Q: Which surface of 6,7-dimethyl-8-ribityllumazine synthase from Actinomycetota does this 68-residue minibinder cover?

The target: MSGEGRPGLTVPDAAGLTVGIVAASWHAKITDQLVSRAVQACDDSGATATVVRVAGSMEIPVVAQALARRCDAVVGLGVVIRGDTAHFDYVCDAVTTGLTRVSLDEETPVGNGVLTCNTLEQAVDRSGVPGSKEDKGYESTIAALETALLLRDLR

The starting binder: SEYNYYSSFQDLSEEEVIEFMRRVFERAKEEGNSEDVEYVKEYFYALFEEEGVEELYDLLEEVYAEFQ

Predicted structure:
């Protein structure tokens, strides 16, 4: 057993697979980091990434659907920070439900790397900047690629 | 967007912001290298500028100096 106490991520061999990445534009410094990590996950796996930007998180599902029709996997990236109204809750629900529906309707894995956090510090900690606790852009992309490979085997 | 700025920094004291930055720099140095520490510094500068909290620049420099 490793003495580090943290389970590692296994990087799949996804040579030949294509990944569509759709990223919102809010909190651009954090979202750009998520994109960089998602692209790195594709590079590490041998997959080819295409990056598309949208205005906000509400625009992610429809673009993800377009990408799902032409890519082997899709990843949605964004940052939604809770404010003082119910707006946060309905945006988070709309994005999560929308991405799930896209994946089922198009039979294409969609990684959900849209950070839904109460604070900016929580989002930075999930962004994959060096020193962060988690690397959501990388992790959601690896999960989507693994699922794409599994789906290919099941056909 | 107006719904995110106030909650992020209204909830944290100066000490809590310093401790958060210190933890990130510590891990960047321990798990990476000096280029990662520089990346984190530039990352925080850009983040604070985008979020309109440039008053945190002095605290950032103080924490960054601990890792030189």
């Amino acid at each position: 057993m490793s003495g580090e106490g943290r389970p590692g991520l296994t990087v799949p061999d996804a040579a030949g697979l294509t990944v569509g990445i759709v990223a919102a534009s809010w909190h651009a410094k954090i979202t750009d980091q998520l994109v960089s990590r998602a692209v790195q996950a594709c590079d590490d796996s041998g997959a080819t990434a295409t990056v598309v930007r949208v205005a906000g998180s509400m625009e992610i599902p429809v673009v993800a659907q377009a990408l799902a029709r032409r890519c082997d996997a899709v990843v949605g990236l964004g940052v939604v920070i809770r404010g003082d109204t119910a707006h946060f809750d309905y945006v988070c629900d709309a994005v999560t439900t929308g991405l799930t529906r896209v994946s089922l309707d198009e039979e294409t894995p969609v990684g959900n790397g849209v950070l839904t956090c109460n604070t900016l510090e929580q989002a930075v900690d999930r962004s994959g900047v060096p020193g962060s606790k988690e690397d959501k852009g990388y992790e959601s992309t690896i999960a989507a690629l693994e699922t794409a490979l599994l789906l290919r085997d099941l056909r | 967007s107006e719904y995110n700025y106030y909650s992020s920094f209204q909830d944290l004291s100066e000490e809590e912001v310093i401790e958060f930055m210190r933890r990130v720099f510590e891990r960047a140095k321990e798990e990476g290298n000096s280029e990662d520490v520089e990346y984190v510094k530039e990352y925080f500068y850009a983040l604070f500028e985008e979020e309109g909290v440039e008053e945190l620049y002095d605290l950032l420099e103080e924490v960054y100096a601990e890792f030189q």

A: It covers a patch of helices and loops. The binder's opening loop reaches target Ile81 and Leu120, its first helix runs past target Glu121, Val124 and Gly131, and its second helix spans target Pro130, Gln33, Lys29 and His27. All structures and binding effects here are computed, not measured, and may be mistaken. Each design is made from the best so far, called the parent.

Q: What does Asn4Gln/Tyr39Arg/Val40Phe do to the binder?

A: Predicted binding is much weaker, and no reliable pose emerges. In the parent, Asn4 touches target Ile81, Tyr39 hydrogen-bonds to target Gln33, and both Tyr39 and Val40 rest against target Pro130. Charge and bulk may fit poorly around that proline, but no replacement can be singled out.

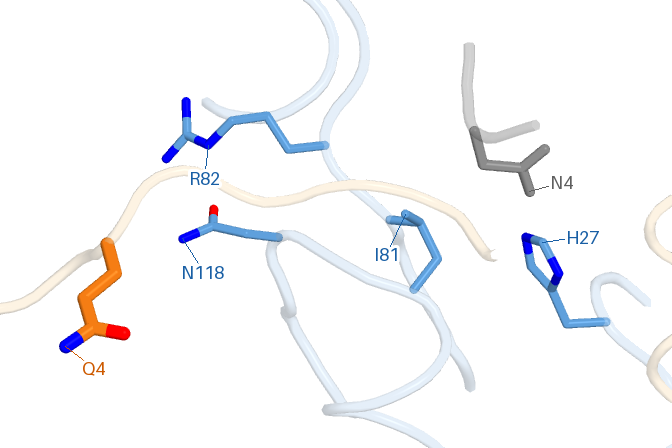
Asn4Gln overlaid on the parent's pose, with the old side chain gray, the new one orange, and target His27, Ile81, Arg82 and Asn118 blue. Throughout, dashed lines are the polar contacts of just the one model drawn; only those that persist from model to model count as bonds in the text.

Q: And Phe20Met, in the first helix?

A: It weakens predicted binding. Phe20 lies against target Glu121 and Val124, whereas methionine keeps only Glu121. Binder Leu12 also leaves that glutamate, although binder Tyr43 gains a hydrogen bond to target Ser127. A broad ring probably covers this helical surface better than a flexible chain.

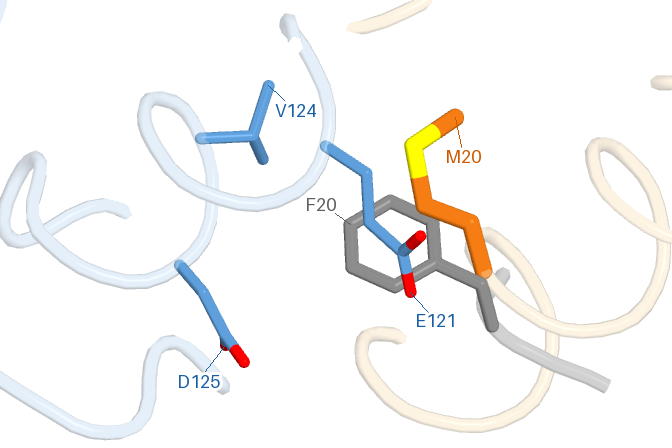
Phe20Met beside target Glu121, Val124 and Asp125.

Q: How does Tyr3Phe/Tyr43Arg/Glu50Asp fare?

A: This design is predicted to bind much more weakly, with no dependable placement. The parent's Tyr3 only grazes target Asp84, but Tyr43 sits among target Lys29, Gln33, Val124 and Val129, and Glu50 hydrogen-bonds to the target backbone at Ala28 and Lys29. Arginine may be unwelcome beside valines and a lysine, and aspartate may be too short for those bonds.

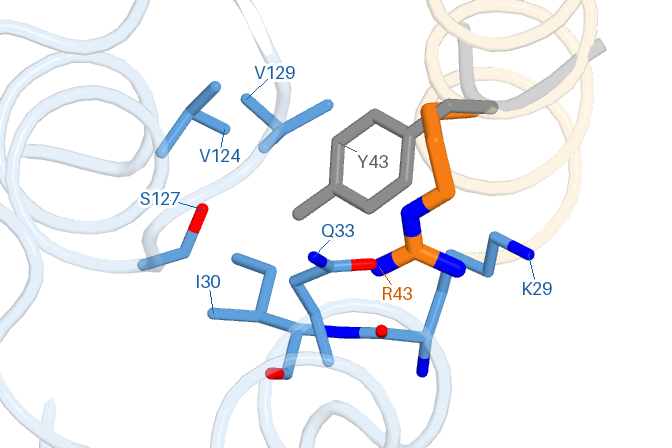
Tyr43Arg overlaid on the parent's pose, near target Lys29, Gln33, Val124 and Val129.

Q: What about Glu51Pro?

A: Predicted binding becomes much weaker. Glu51 hydrogen-bonds to target His27 and touches target Leu120, while proline makes no lasting contact. The binder's neighbouring Glu50 also loses target His27 and Ala28, suggesting that proline, which lacks a backbone amide hydrogen, disturbs this part of the second helix.

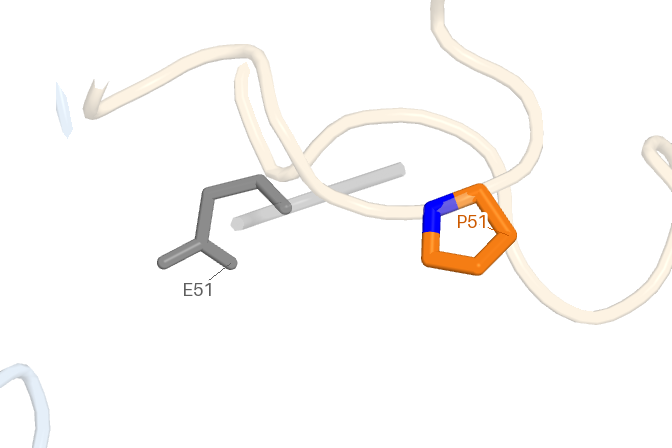
Glu51Pro, with the parent overlaid on the new pose.

Q: And Arg27Ser/Leu47Val/Glu51Pro together?

A: The prediction is again much weaker binding, this time with an uncertain pose. In the parent, Arg27 meets target Gly131, and Leu47 meets target Lys29 and Ile30. Shorter side chains may not reach them, though the proline is already damaging alone.

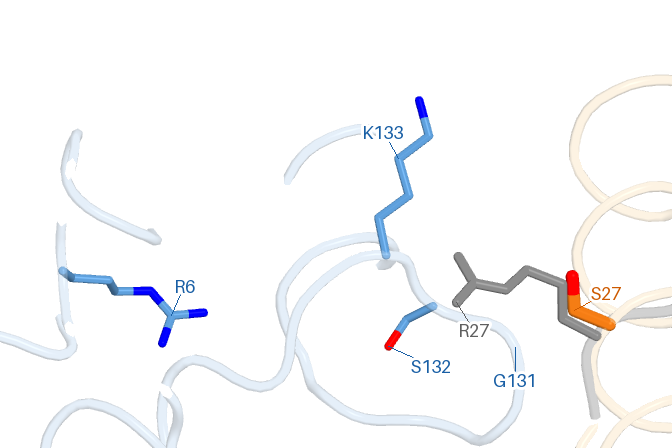
Arg27Ser near target Gly131, Ser132 and Lys133.

Q: What happens with Asn4Leu/Tyr39Phe?

A: Modelled binding is weaker. Phe39 keeps the ring contacts with target Gln33, Val129 and Pro130, but has no hydroxyl to bond with Gln33. Leu4 leaves target Ile81 and just brushes target Trp26, while the salt bridge to target Asp125 passes from binder Arg23 to Arg27. Either replacement could be responsible.

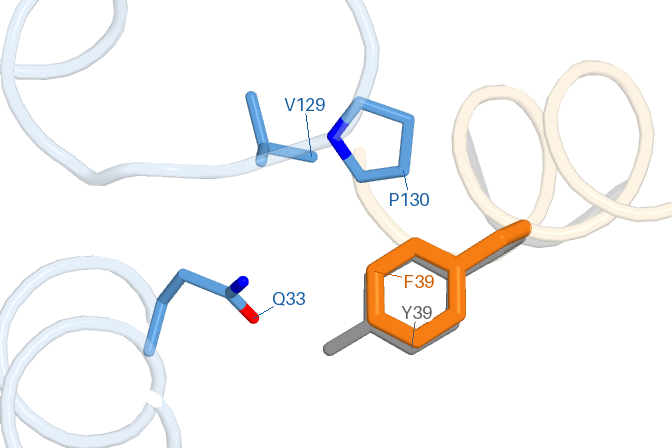
Tyr39Phe with target Gln33, Val129 and Pro130.

Q: How about Tyr3Arg/Phe20Leu?

A: Predicted binding is weaker here too. Leu20 still reaches target Glu121 and Val124, but the binder shifts and its Glu51 loses target Leu120. Arg3 finds no steady partner. Leucine may seat the helix less well than the ring does, although its effect cannot be separated from the arginine's.

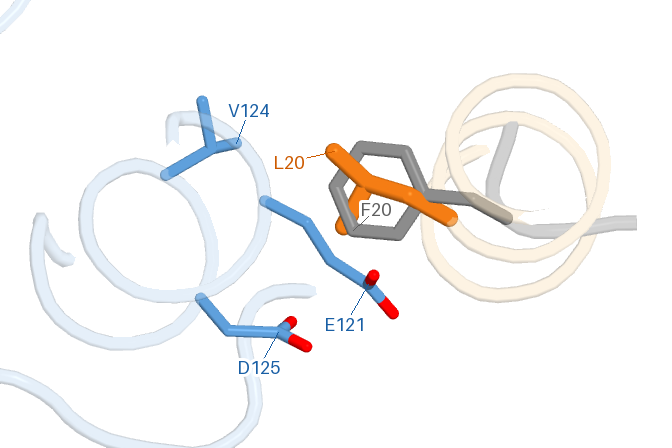
Phe20Leu beside target Glu121, Val124 and Asp125.

Q: What comes of Ala46Trp/Leu47Phe?

A: Much weaker predicted binding, without a trustworthy pose. The parent's Ala46 and Leu47 both lie against target Lys29, and Leu47 also touches target Ile30. There is probably too little room under the second helix for both large rings.

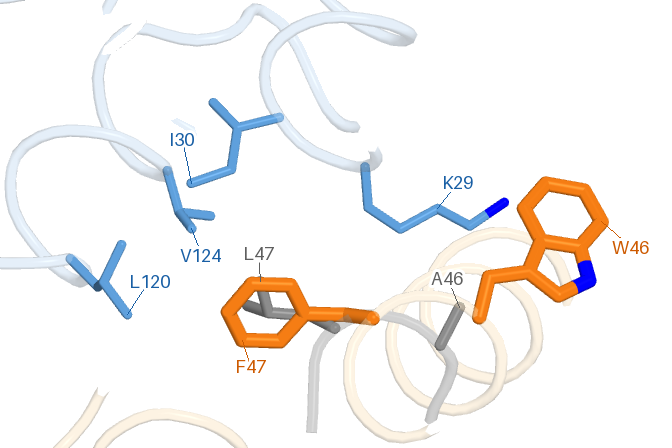
Ala46Trp/Leu47Phe near target Lys29, Ile30, Leu120 and Val124.

Q: And Tyr5Asp/Asp36Asn?

A: Predicted binding is stronger, and this design becomes the parent. Binder position 5 has no steady target contact before or after, and position 36 touches target Pro130 either way. The gains lie elsewhere: binder Arg27 forms a salt bridge with target Asp125, and binder Glu31 hydrogen-bonds to the backbone of target Gly131. Removing a charge beside the proline may help the binder settle on this loop, but neither replacement is tested alone.

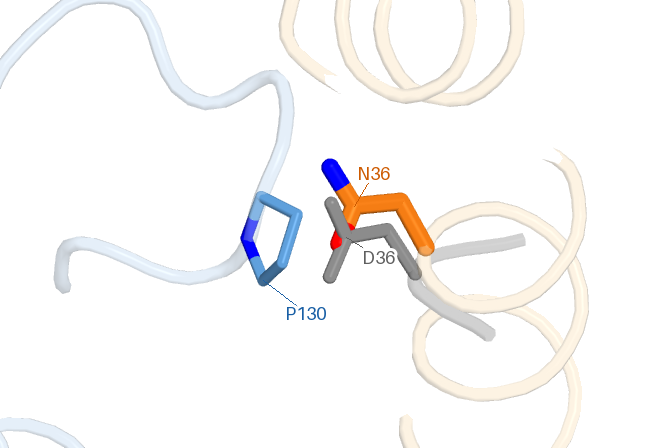
Asp36Asn next to target Pro130.

Q: What does Ala28Met/Leu47Met do to that parent?

A: It makes predicted binding much weaker and leaves the pose unresolved. Binder Ala28 sits against target Pro130, where a long methionine may not fit. Replacing Leu47 could also loosen the fit at target Lys29 and Ile30.

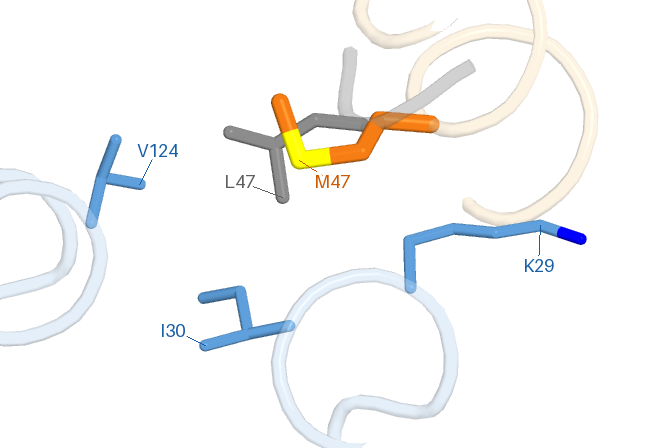
Leu47Met with target Lys29, Ile30 and Val124.

Q: How does Asn4Gln/Glu51Phe compare?

A: Binding is expected to be much weaker. This parent's Asn4 hydrogen-bonds to the backbone of target Ile81, whereas glutamine merely skims target His87. Phe51 touches target His27 and Leu120 but cannot make glutamate's hydrogen bond. Binder Ser8 also loses its bond to the backbone of target Leu120, so lost polar anchors are a plausible cause.

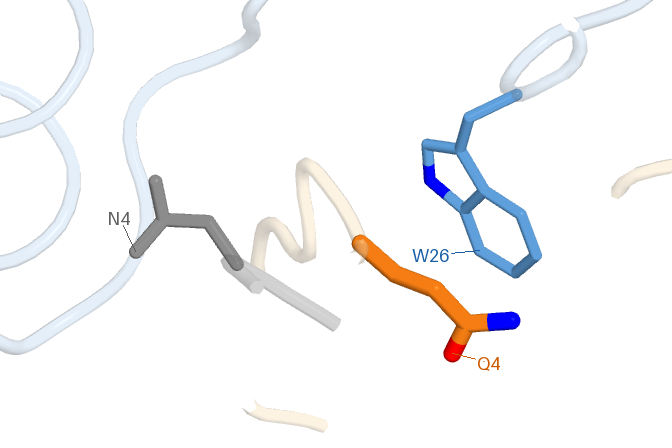
Asn4Gln near target Trp26, with the parent overlaid on the new pose.

Q: What about Asn36Phe/Val40Phe?

A: Computed binding is much weaker. Both rings keep contact with target Pro130, and Phe40 adds target Val129, but the binder moves. Despite some new contacts, its Ser8 leaves target Thr119 and Leu120, and its Val24 leaves target Gly131. The added bulk seems to lever the binder out of position.

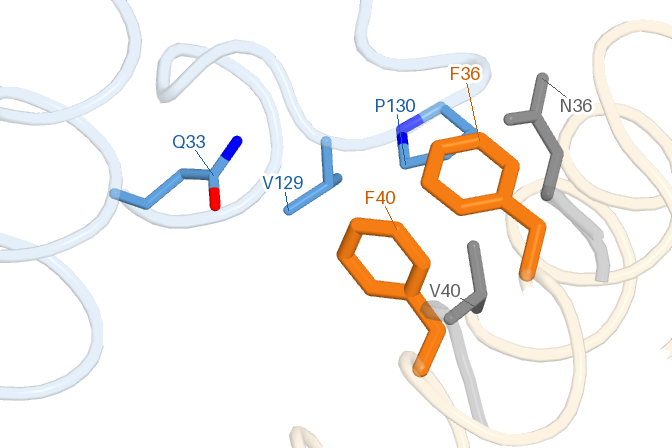
Asn36Phe/Val40Phe beside target Gln33, Val129 and Pro130.

Q: And Asn4Gly/Leu47Met/Glu50His?

A: These give weaker predicted binding. Gly4 loses target Ile81, and Met47 keeps target Lys29 but loses Ile30. His50 still bonds to the target backbone at Ala28, though no longer at Lys29; a carboxylate is probably better at bridging adjacent backbone amides. Each replacement gives something up, so the cost may be shared.

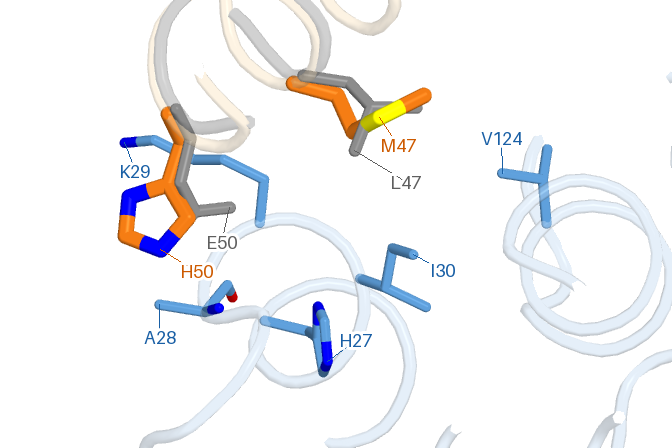
Leu47Met/Glu50His with target His27, Ala28, Lys29 and Ile30.

Q: What is the effect of Tyr43Phe?

A: Predicted binding is much stronger, making this the new parent. The ring touches the same target residues as before, Lys29, Gln33, Val124 and Val129, while binder Asn4 loses some contact with target Ile81, so the contacts do not explain the gain. One possibility is that burying tyrosine's hydroxyl near two valines costs it favourable bonds to water, a penalty phenylalanine avoids.

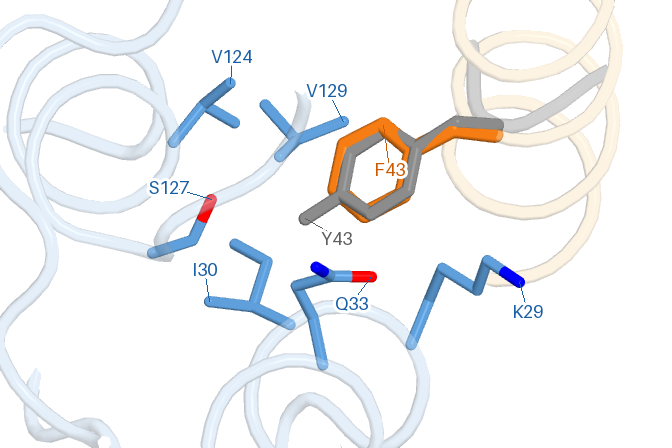
Tyr43Phe among target Lys29, Gln33, Val124 and Val129.

Q: How does Phe20Gly turn out?

A: The design is predicted to bind more weakly. With no side chain, position 20 loses target Val124 and hardly reaches target Glu121. The binder shifts and its Phe44 picks up that valine, but its Ser8 and Leu12 lose contacts. This again suggests that the ring helps seat the first helix.

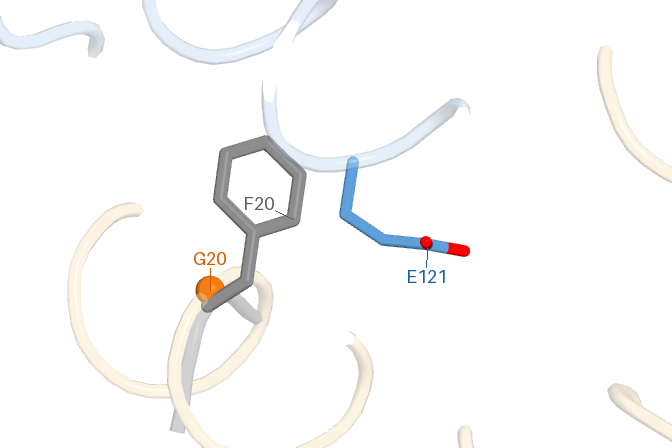
Phe20Gly near target Glu121, with the parent overlaid on the new pose.

Q: And Ser7Lys/Val24Ile/Arg27Lys?

A: Predicted binding grows stronger, and all three carry forward into the parent. Where Ser7 only brushes target Leu120, Lys7 makes a backbone-to-backbone hydrogen bond with it and lies against target Thr119. Binder Tyr6 now reaches target His27 and Ile81. Ile24 stays on target Gly131, and Lys27 trades arginine's bonds with target Asp125 and Gly131 for one to the backbone of target Ser132. Binder Ser8 and Glu51 lose their hydrogen bonds to the target. A better-seated opening loop may explain the gain, but no single replacement can take the credit.

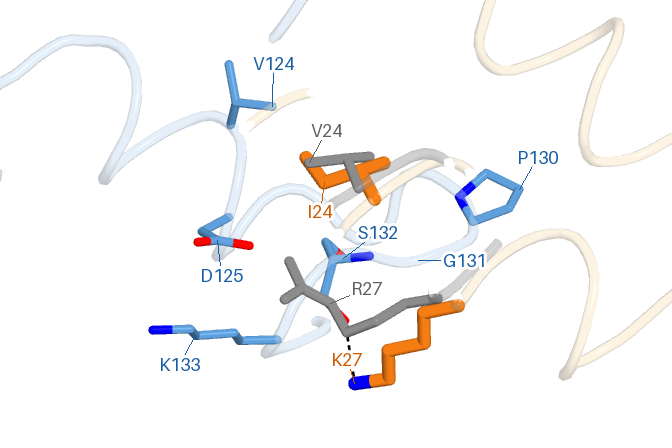
Val24Ile/Arg27Lys beside target Asp125, Gly131, Ser132 and Lys133.

Q: What does Lys27Phe/Glu50Gln/Glu51Arg do?

A: It leaves predicted binding much weaker, with no convincing pose, so the parent stays. Phenylalanine lacks the polar group that Lys27 offers target Ser132. Glutamine removes the charge facing the target backbone at Ala28 and Lys29, and arginine reverses the charge beside target Leu120. Any of these could contribute.

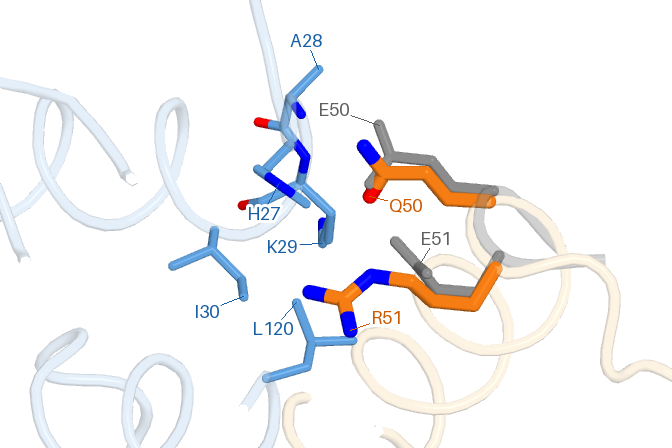
Glu50Gln/Glu51Arg overlaid on the parent's pose, near target His27, Ala28, Lys29 and Leu120.

Q: Which design is best overall?

A: The one carrying Tyr5Asp/Ser7Lys/Val24Ile/Arg27Lys/Asp36Asn/Tyr43Phe. Its predicted binding is much stronger than the starting binder's, and its interface is modelled with confidence.

Its sequence: SEYNDYKSFQDLSEEEVIEFMRRIFEKAKEEGNSENVEYVKEFFYALFEEEGVEELYDLLEEVYAEFQ

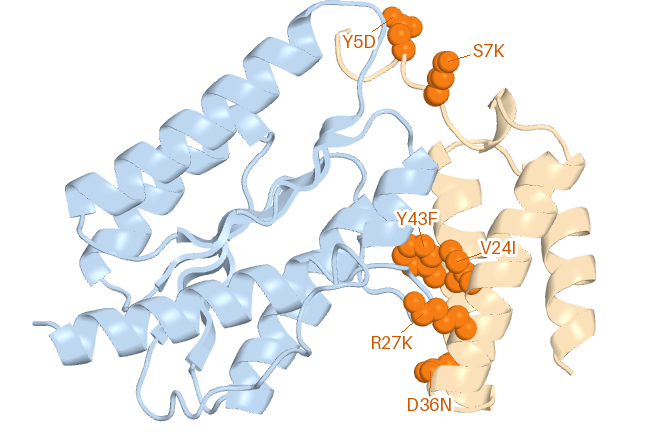
The whole final complex, with the target pale blue, the binder pale orange and side chains that differ from the start as orange spheres.

Q: So what does this target want from a binder?

A: The predictions favor phenylalanine at binder positions 20 and 43, both against target Val124, and single replacements support each. They also favor glutamate at 50, facing the target backbone at Ala28 and Lys29, glutamate at 51, leucine at 47 against target Ile30, and tyrosine at 39 bonded to target Gln33, though most of that evidence comes from combined replacements. The same caution applies to keeping the binder's Ala28, Asn36 and Val40 compact around target Pro130, and to its Lys7 and Lys27, which bond to the target backbone.

They argue against proline at binder position 51, smaller side chains at 20, a polar or charged tip at 43, and added bulk facing target Pro130 or Lys29.